# Substitutions in a minibinder against a large polyvalent protein-associated domain

The surface covered by the binder was largely helical. Leucines and a methionine gave it a nonpolar character, with glutamine, serine, threonine and charged residues set among and around them. It belonged to a large polyvalent protein-associated domain-containing protein from candidate phyla bacteria. All structures and binding outcomes here came from computational prediction, and none was measured.

Target sequence: MGQSTTQMITQAKHLYQSIGSVYCPAIKTVVVFNRYGYNHLIYDGHGHRRGEQNIKRRLHLLSTALTVVEKSKAVRKKDKATIRVNGKIRKVIYFEICLSLKTNHQKHDVTVVMRKFEIGQPHFYTVRSNYKSQNKTKKP

Starting binder, 78 residues: QKEREERRRRIRERAEAILKELIERAKTMSEKDIEEEARKVFESLTDEERLIFLRLLFRNPENMDLFFIFLKVWTEVQ

A model of the two together, with the target as the first chain:
Amino acid sequence: MGQSTTQMITQAKHLYQSIGSVYCPAIKTVVVFNRYGYNHLIYDGHGHRRGEQNIKRRLHLLSTALTVVEKSKAVRKKDKATIRVNGKIRKVIYFEICLSLKTNHQKHDVTVVMRKFEIGQPHFYTVRSNYKSQNKTKKP
Amino acid sequence: QKEREERRRRIRERAEAILKELIERAKTMSEKDIEEEARKVFESLTDEERLIFLRLLFRNPENMDLFFIFLKVWTEVQ
């Protein structure tokens, strides 16, 4: 039972590592898929491993994130920030790109956030899908 | 290094051909039949070839249903 999910996660990690980097036309450079982005796929904000269906959903989002990185032509939002990482203050730039995609017979606005420290290449940070959720009790 | 890159390219090309044929056949197959076909394919492949195959599926969001079938099969044939 838990062994099957653990095996899936191991194979998903190998898959993620094999991405390496992807050229992003919107920012005219490569984007690295490193541990910062990987951790959001598998673990929640408290370090607990996500359930199998949640991981599958996030792997699907990662597949769409690759398409967004490769095909988006413009940065939608660029934000500069100062964050604390390991007790040190660091300056970062966030790049937000978006693409409308059709997956699982539904249209989604898929947003990818990439992050760059002062030194180094930008890296994949997170992905989200912005399709309209239906209220299951809607039309009261 | 050049020979490694050429071998990897040949593996990718073979995997692409197998995948292209399977995607067309899968349009008329049940999920159970697809699982059995995937099992037969993966049993004959090395782990390197399996990873390349999964990566090809993963690179196209339209193939994600098939991707999860093959991912499940990979964990079972280990």

The binder met the target through its third and fourth helices and the loop between them. Each candidate was built from the reference, the best design up to that point, and compared with it.

## Lys2Glu

The complex with the Lys2Glu variant was predicted to be about as tight as the reference complex. Binder position 2 lay in the first helix, and neither lysine nor glutamate made a steady target contact there, which probably explained why the charge reversal mattered so little. It was not kept.

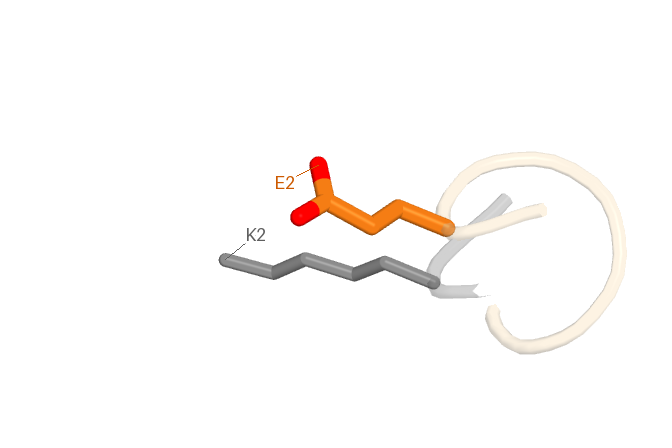
Lys2Glu, with no target residue near enough to draw; close-ups show the old side chain in gray, the new in orange and target residues in blue. In every panel, a dashed line is a polar contact in that particular model; some don't hold up in repeat predictions, and the text doesn't count them.

## Leu54Trp and Gln78Pro

In silico, Leu54Trp with Gln78Pro sharply lowered affinity. The binder's Leu54, in helix 3, had only grazed target Leu15, and its terminal Gln78 had only grazed target Gln11. The variant could not be placed reliably on the target. A bulky indole may have crowded the interface, but the effects of the two substitutions could not be separated, and both were dropped.

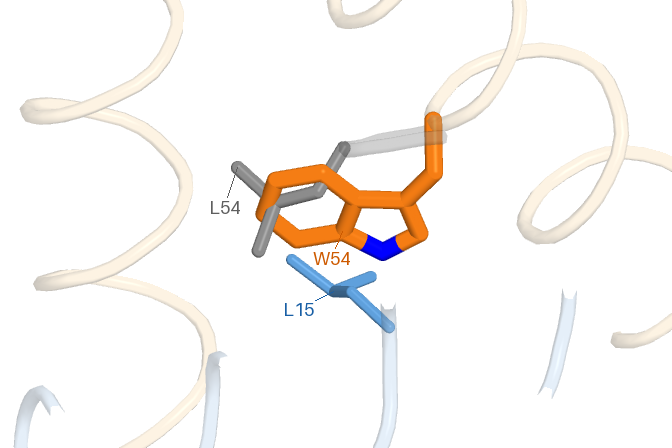
Leu54Trp beside target Leu15.

## Leu51Ile and Arg59Tyr

For Leu51Ile with Arg59Tyr, the computed call was worse. In binder helix 3, Leu51 had rested against target His14 and Arg59 had formed a salt bridge with target Glu70. No dependable binding geometry emerged for the variant. Tyrosine could not supply the positive charge, a plausible cost, although isoleucine's different branching might also have contributed. The reference stood.

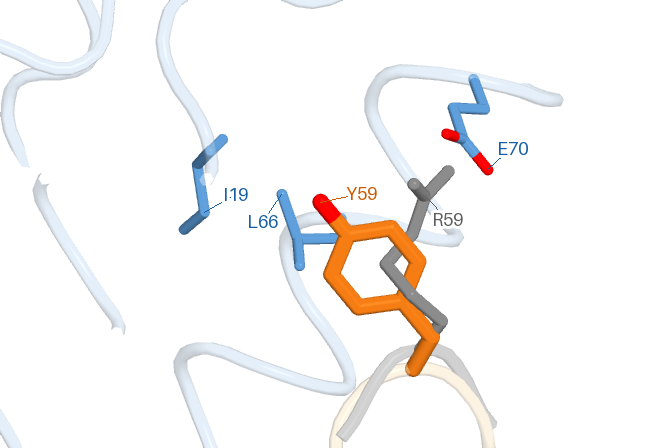
Arg59Tyr with target Ile19, Leu66 and Glu70.

## Phe68Ser

The Phe68Ser variant was expected to bind far more weakly than the reference. Phe68, in binder helix 4, had lain against target Lys56 and Leu59, and with serine the binder's placement became uncertain. A ring can cover both a leucine and the hydrocarbon stretch of a lysine, so the small polar replacement probably gave up useful nonpolar contact. Phe68 stayed.

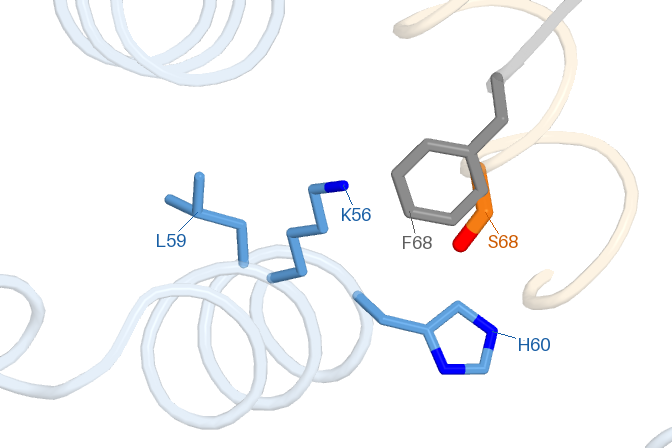
Phe68Ser with target Lys56, Leu59 and His60.

## Phe58Lys and Gln78Glu

The complex carrying Phe58Lys and Gln78Glu was modelled as much weaker than the reference. From helix 3, the binder's Phe58 had nestled among target Leu15, Leu62, Ser63 and Leu66, with a backbone hydrogen bond to Ser63, whereas Gln78 had scarcely reached target Gln11. No convincing arrangement was found for the variant. Placing a charge among leucines seemed the likelier cause, though it was not tested alone. The pair was discarded.

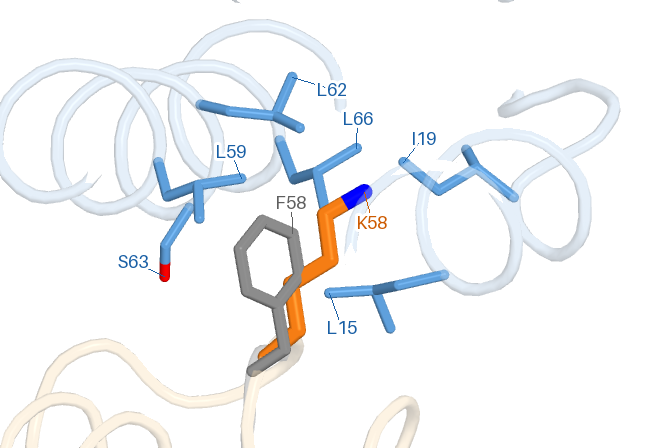
Phe58Lys, overlaid on the earlier design's pose, with target Leu15, Ile19, Leu59, Leu62, Ser63 and Leu66.

## Glu62Asp and Phe68Tyr

In silico, Glu62Asp with Phe68Tyr caused a large fall in affinity. The binder's loop residue Glu62 had just brushed target Lys102, while Phe68 had covered target Lys56 and Leu59. The variant had no well-defined position on the target. Together with the serine result, this suggested that position 68 disliked a hydroxyl, though the shortened loop side chain could have shared responsibility. Neither was retained.

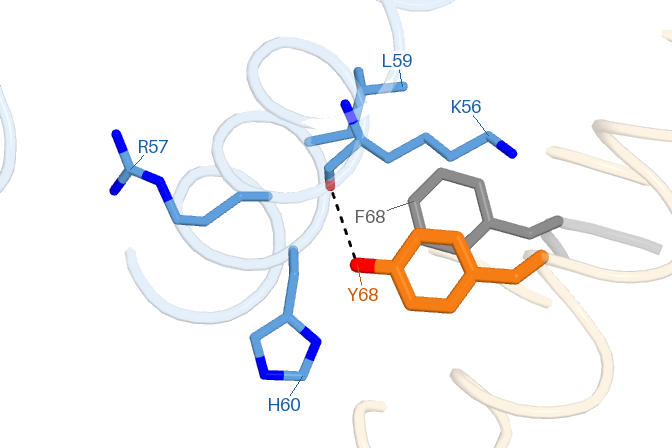
Phe68Tyr with target Lys56, Arg57, Leu59 and His60.

## Arg59Leu

The predicted call on Arg59Leu was much worse. Leucine could not reproduce the binder's salt bridge to target Glu70, and the complex could no longer be modelled with confidence. Since this substitution came alone, it strengthened the inference from the tyrosine variant that the position needed a positive charge. Arg59 stayed.

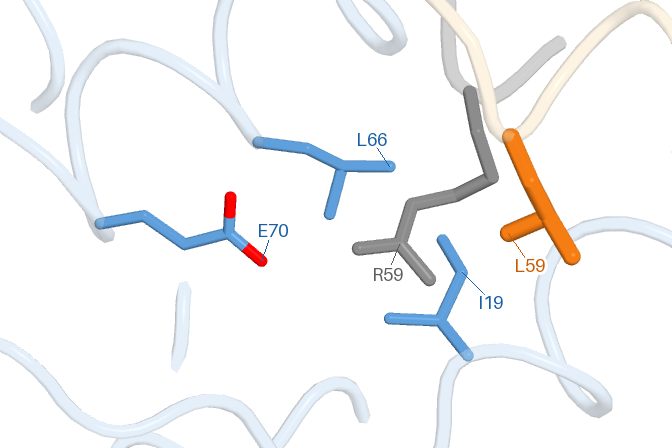
Arg59Leu with target Ile19, Leu66 and Glu70.

## Asn63Lys

One would have expected the Asn63Lys variant to bind more weakly than the reference. The binder's Asn63 sat in the loop before helix 4 without lasting target contact, yet the lysine variant lacked a reliable placement. The contacts did not explain this, and the substitution was set aside.

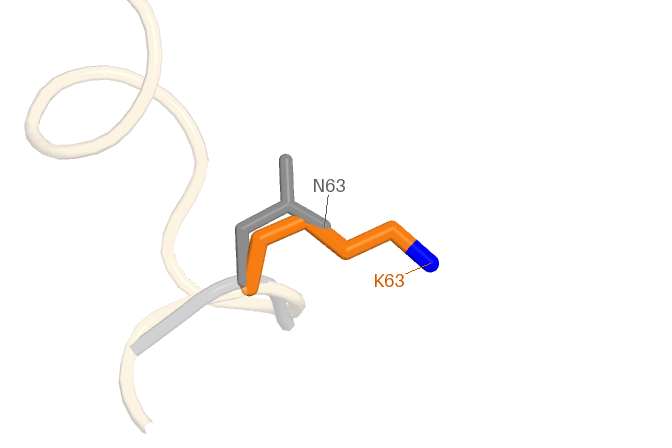
Asn63Lys, with no target residue near enough to draw.

## Leu71Phe

The complex with the Leu71Phe variant was predicted to be tighter than the reference complex. In binder helix 4, Leu71 had touched target Met8 and Gln11. Phenylalanine kept these contacts and reached Ala12, while binder Phe58 gained contact with target Leu59. The larger ring appeared to fill space that leucine had left near the small alanine. This candidate became the reference.

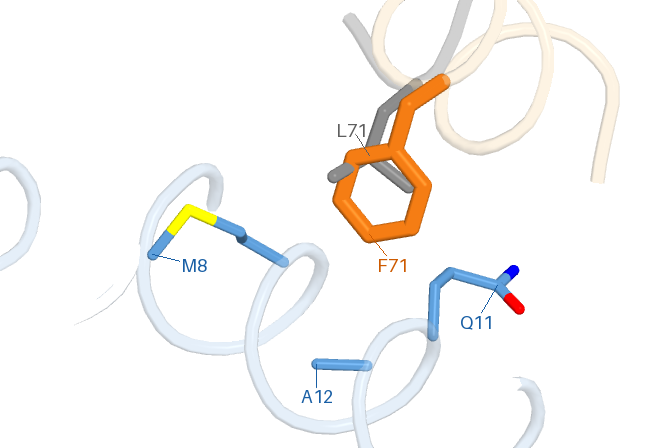
Leu71Phe with target Met8, Gln11 and Ala12.

## Leu51Val and Phe58Tyr

In silico, Leu51Val with Phe58Tyr greatly reduced affinity. In the new reference, binder Leu51 lay against target Leu15 and Ser18, and binder Phe58 against Ser63 and the cluster of Leu15, Leu59, Leu62 and Leu66. The variant's position was unresolved. Valine's shorter reach, a tyrosine hydroxyl among the leucines, or both could have been responsible. Neither went forward.

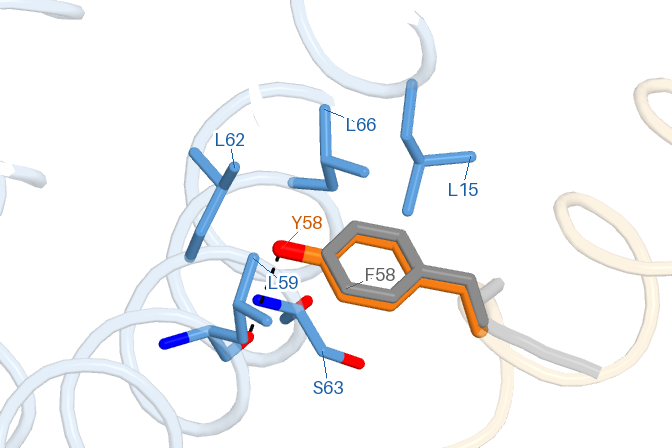
Phe58Tyr with target Leu15, Leu59, Leu62, Ser63 and Leu66.

## Phe58Gly

For Phe58Gly, the computed call was far worse. The substitution removed the binder side chain that had occupied the target's leucine cluster, and no trustworthy complex remained. Glycine probably left that surface uncovered and may also have loosened helix 3. The reference was unchanged.

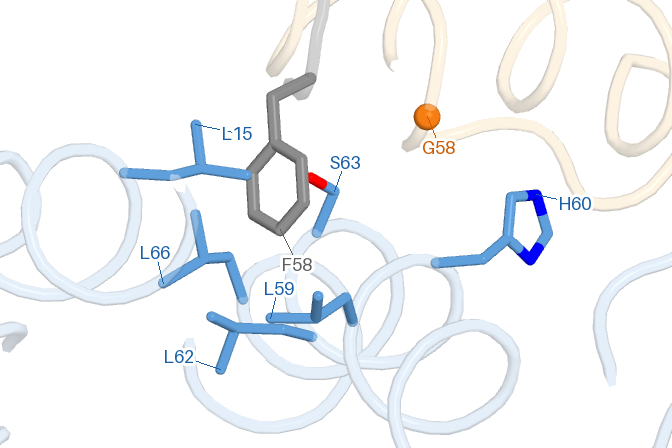
Phe58Gly with target Leu15, Leu59, His60, Leu62, Ser63 and Leu66.

## Glu48Gln and Arg55Phe

The variant with Glu48Gln and Arg55Phe was expected to bind more tightly than the reference. Both sites lay in binder helix 3, and position 48 had no steady target contact before or after. Arg55 had touched target Ser18 and hydrogen-bonded to its backbone, whereas Phe55 lay against target Leu15 and Ile19. The added nonpolar contact offered one explanation, but removing the charge at position 48 might also have helped. Both entered the reference.

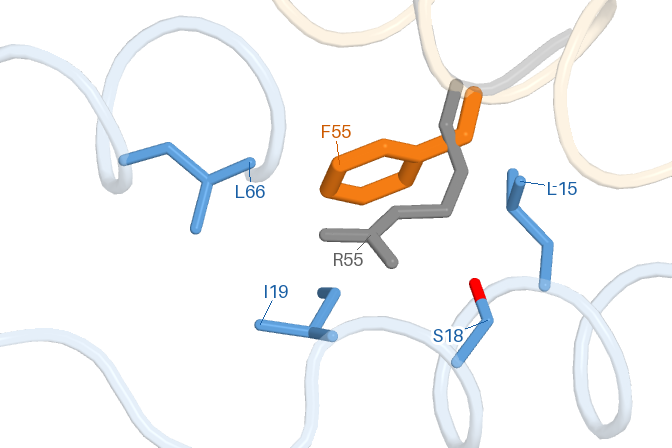
Arg55Phe with target Leu15, Ser18, Ile19 and Leu66.

## Phe71Trp

The Phe71Trp complex was modelled as tighter than the reference. The binder's tryptophan kept the contacts with target Met8, Gln11 and Ala12, extended to Leu59 and hydrogen-bonded to Gln11. Binder Thr75 exchanged packing against that glutamine for a hydrogen bond, and binder Gln78 bonded to it too. In helix 3, Phe55 gained target Ser18, while Leu51 lost target Leu15 and Ser18.

The indole, with its broad face and NH donor, seemed well matched to a site that was partly nonpolar and partly polar. Trp71 was carried forward.

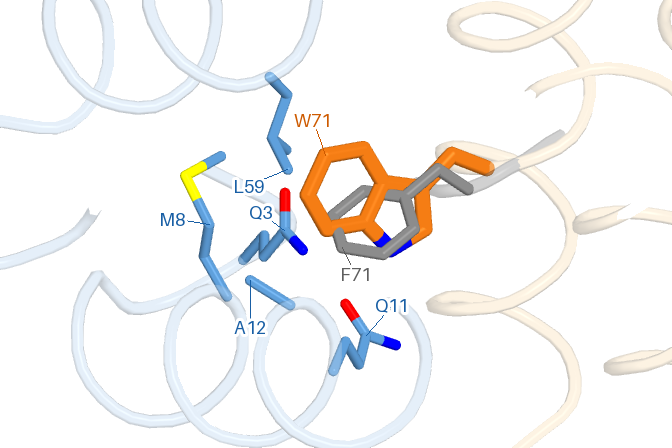
Phe71Trp with target Gln3, Met8, Gln11, Ala12 and Leu59.

## Arg14Glu, Phe55Arg and Phe58Leu

In silico, Arg14Glu, Phe55Arg and Phe58Leu together raised affinity. Binder position 14, in helix 1, made no steady target contact in either form. The restored Arg55 gave up target Leu15, stayed against Ser18 and Ile19, and hydrogen-bonded to Ser18. Leu58 lost the phenylalanine's contacts with target Ile19 and Leu59 but held Leu15, Leu62, Ser63 and Leu66, along with the backbone bond to Ser63.

Binder Leu51 and Trp71 both gained contact with target Leu15, so the smaller residue at 58 may have let its neighbors settle closer. No single substitution could be credited, and all three joined the reference.

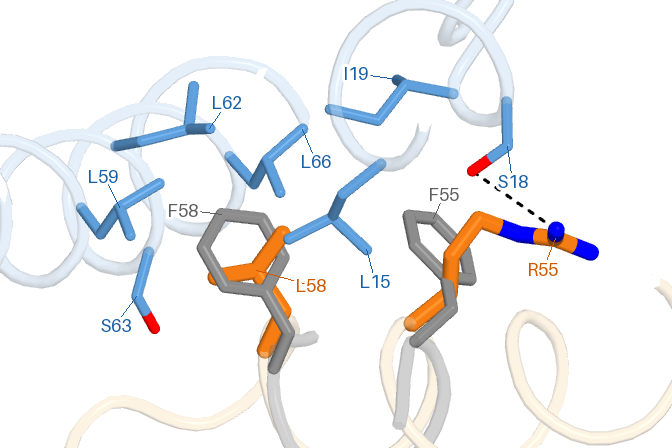
Phe58Leu and Phe55Arg with target Leu15, Ser18, Ile19, Leu59, Leu62, Ser63 and Leu66.

## Trp74Thr and Thr75Phe

The predicted call on Trp74Thr with Thr75Phe was worse. In binder helix 4, Trp74 had leaned on target Gln11, which Thr74 hardly reached. Phe75 spread over target Gln3, Gln7, Met8 and Gln11 but lacked the threonine's hydrogen bond to Gln11. Binder Gln78 lost its bond too, and Trp71 lost target Ala12 and Leu15, although binder Met64 gained target Leu59. The new packing apparently did not repay the disruption around Gln11, and the pair was dropped.

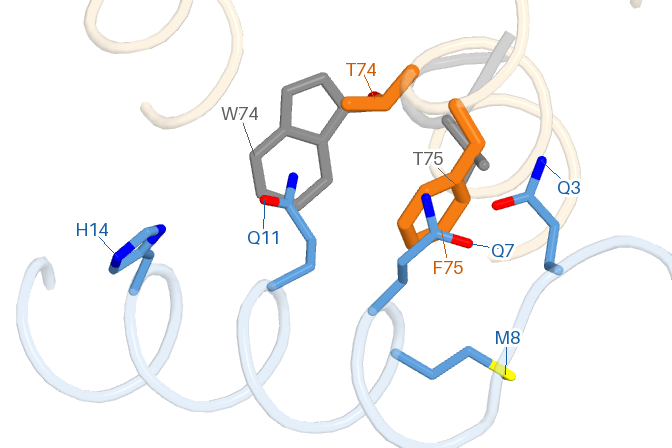
Thr75Phe and Trp74Thr with target Gln3, Gln7, Met8, Gln11 and His14.

## Leu58Phe, Pro61Glu and Phe67Leu

The variant with Leu58Phe, Pro61Glu and Phe67Leu was expected to bind much more weakly than the reference. Binder Phe58 kept the leucine's contacts and added target Leu59, which binder Met64 also reached. In the loop, Pro61 had touched target Ser63, Thr64 and Thr103, whereas Glu61 touched only Thr64 and made a backbone hydrogen bond to Ser63. In helix 4, Leu67 lost the phenylalanine's contact with target Leu15. Binder Arg55 also let go of target Ser18.

Phe58 had served in earlier references, so a more flexible loop or the exposure of Leu15 seemed likelier causes, though neither was isolated. None of the three was kept.

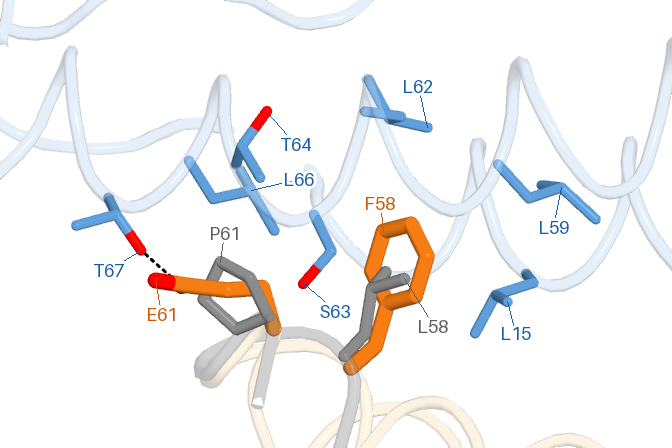
Leu58Phe and Pro61Glu with target Leu15, Leu59, Leu62, Ser63, Thr64, Leu66 and Thr67.

## Leu58Ile and Glu62Lys

The complex with Leu58Ile and Glu62Lys was predicted to be about as tight as the reference. Binder Ile58 kept target Leu62 and Ser63, including the backbone bond, but lost Leu15 and Leu66. Lys62 lost the glutamate's faint contact with target Lys102. Meanwhile, binder Arg59 reached target Leu66 and binder Met64 reached target Leu59, perhaps compensating. The reference stayed in place.

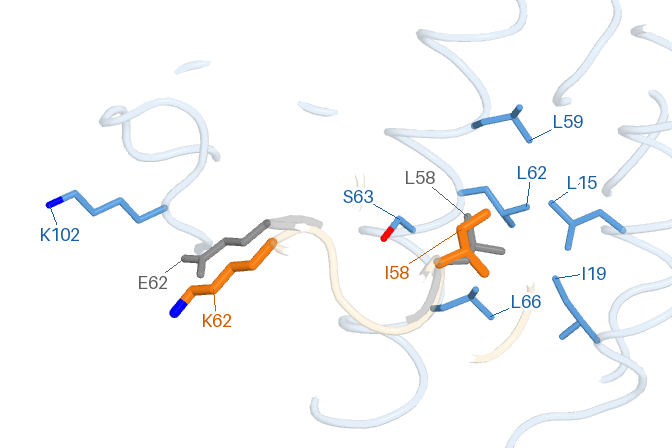
Leu58Ile and Glu62Lys with target Leu15, Ile19, Leu59, Leu62, Ser63, Leu66 and Lys102.

## Thr75Val

In silico, Thr75Val lowered affinity. Valine resembles threonine in shape but has a methyl in place of the hydroxyl. Binder Val75 touched target Gln3 and Gln11, but the hydrogen bonds to Gln11 from binder positions 71, 75 and 78 all disappeared. As with the Phe75 variant, this suggested that the hydroxyl helped organize the polar contacts around that glutamine. Thr75 stayed.

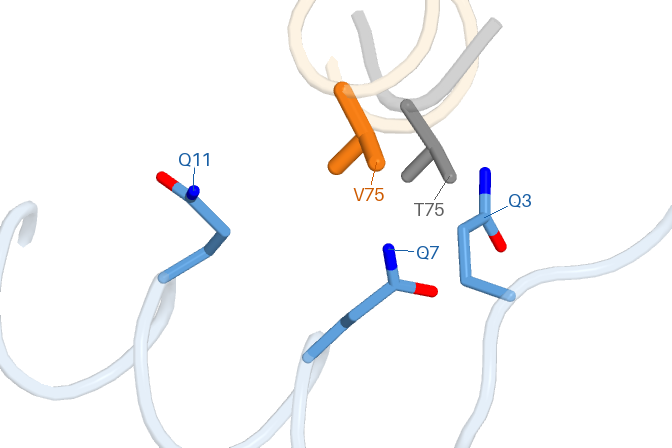
Thr75Val with target Gln3, Gln7 and Gln11.

## The resulting design

The best design was the candidate that introduced Arg14Glu, Phe55Arg and Phe58Leu. Its net changes from the start were Arg14Glu, Glu48Gln, Phe58Leu and Leu71Trp, with position 55 back at arginine. It was predicted to bind far better than the starting binder, through a confidently modelled interface.

Final sequence: QKEREERRRRIREEAEAILKELIERAKTMSEKDIEEEARKVFESLTDQERLIFLRLLLRNPENMDLFFIFWKVWTEVQ

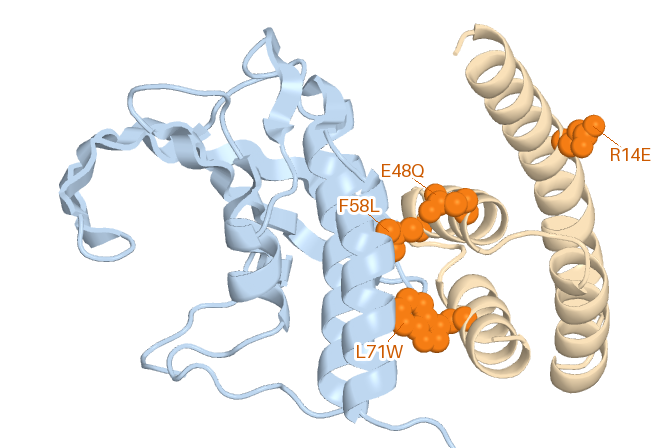
The whole final complex, with the target in pale blue, the binder in pale orange and side chains that differ from the start as orange spheres.

## What the target wanted from a binder

The predictions favored a nonpolar core with specific polar contacts at its edges. The clearest gains came at binder position 71, where phenylalanine improved on leucine and tryptophan improved again, covering target Met8, Ala12, Leu15 and Leu59 while bonding to Gln11. Position 58 suited a hydrophobic side chain against the target's leucine cluster: leucine, phenylalanine or, in one pairing, isoleucine. Position 68 favored phenylalanine against target Lys56 and Leu59.

At the edges, the predictions favored binder Arg59 opposite target Glu70 and binder Thr75 beside target Gln11. Position 55 accommodated arginine or phenylalanine near target Ser18 and Ile19. Binder Leu51, Pro61, Phe67 and Trp74 appeared worth keeping, although each was replaced only alongside other substitutions.

The changes to avoid, by these predictions, were glycine at 58, serine at 68, loss of the charge at 59 and nonpolar replacements at 75. Lysine or tyrosine at 58 and tyrosine at 68 were also suspect, on evidence from paired substitutions. Lysine at 63 was disfavored too, showing that a residue without target contacts was not necessarily free to change.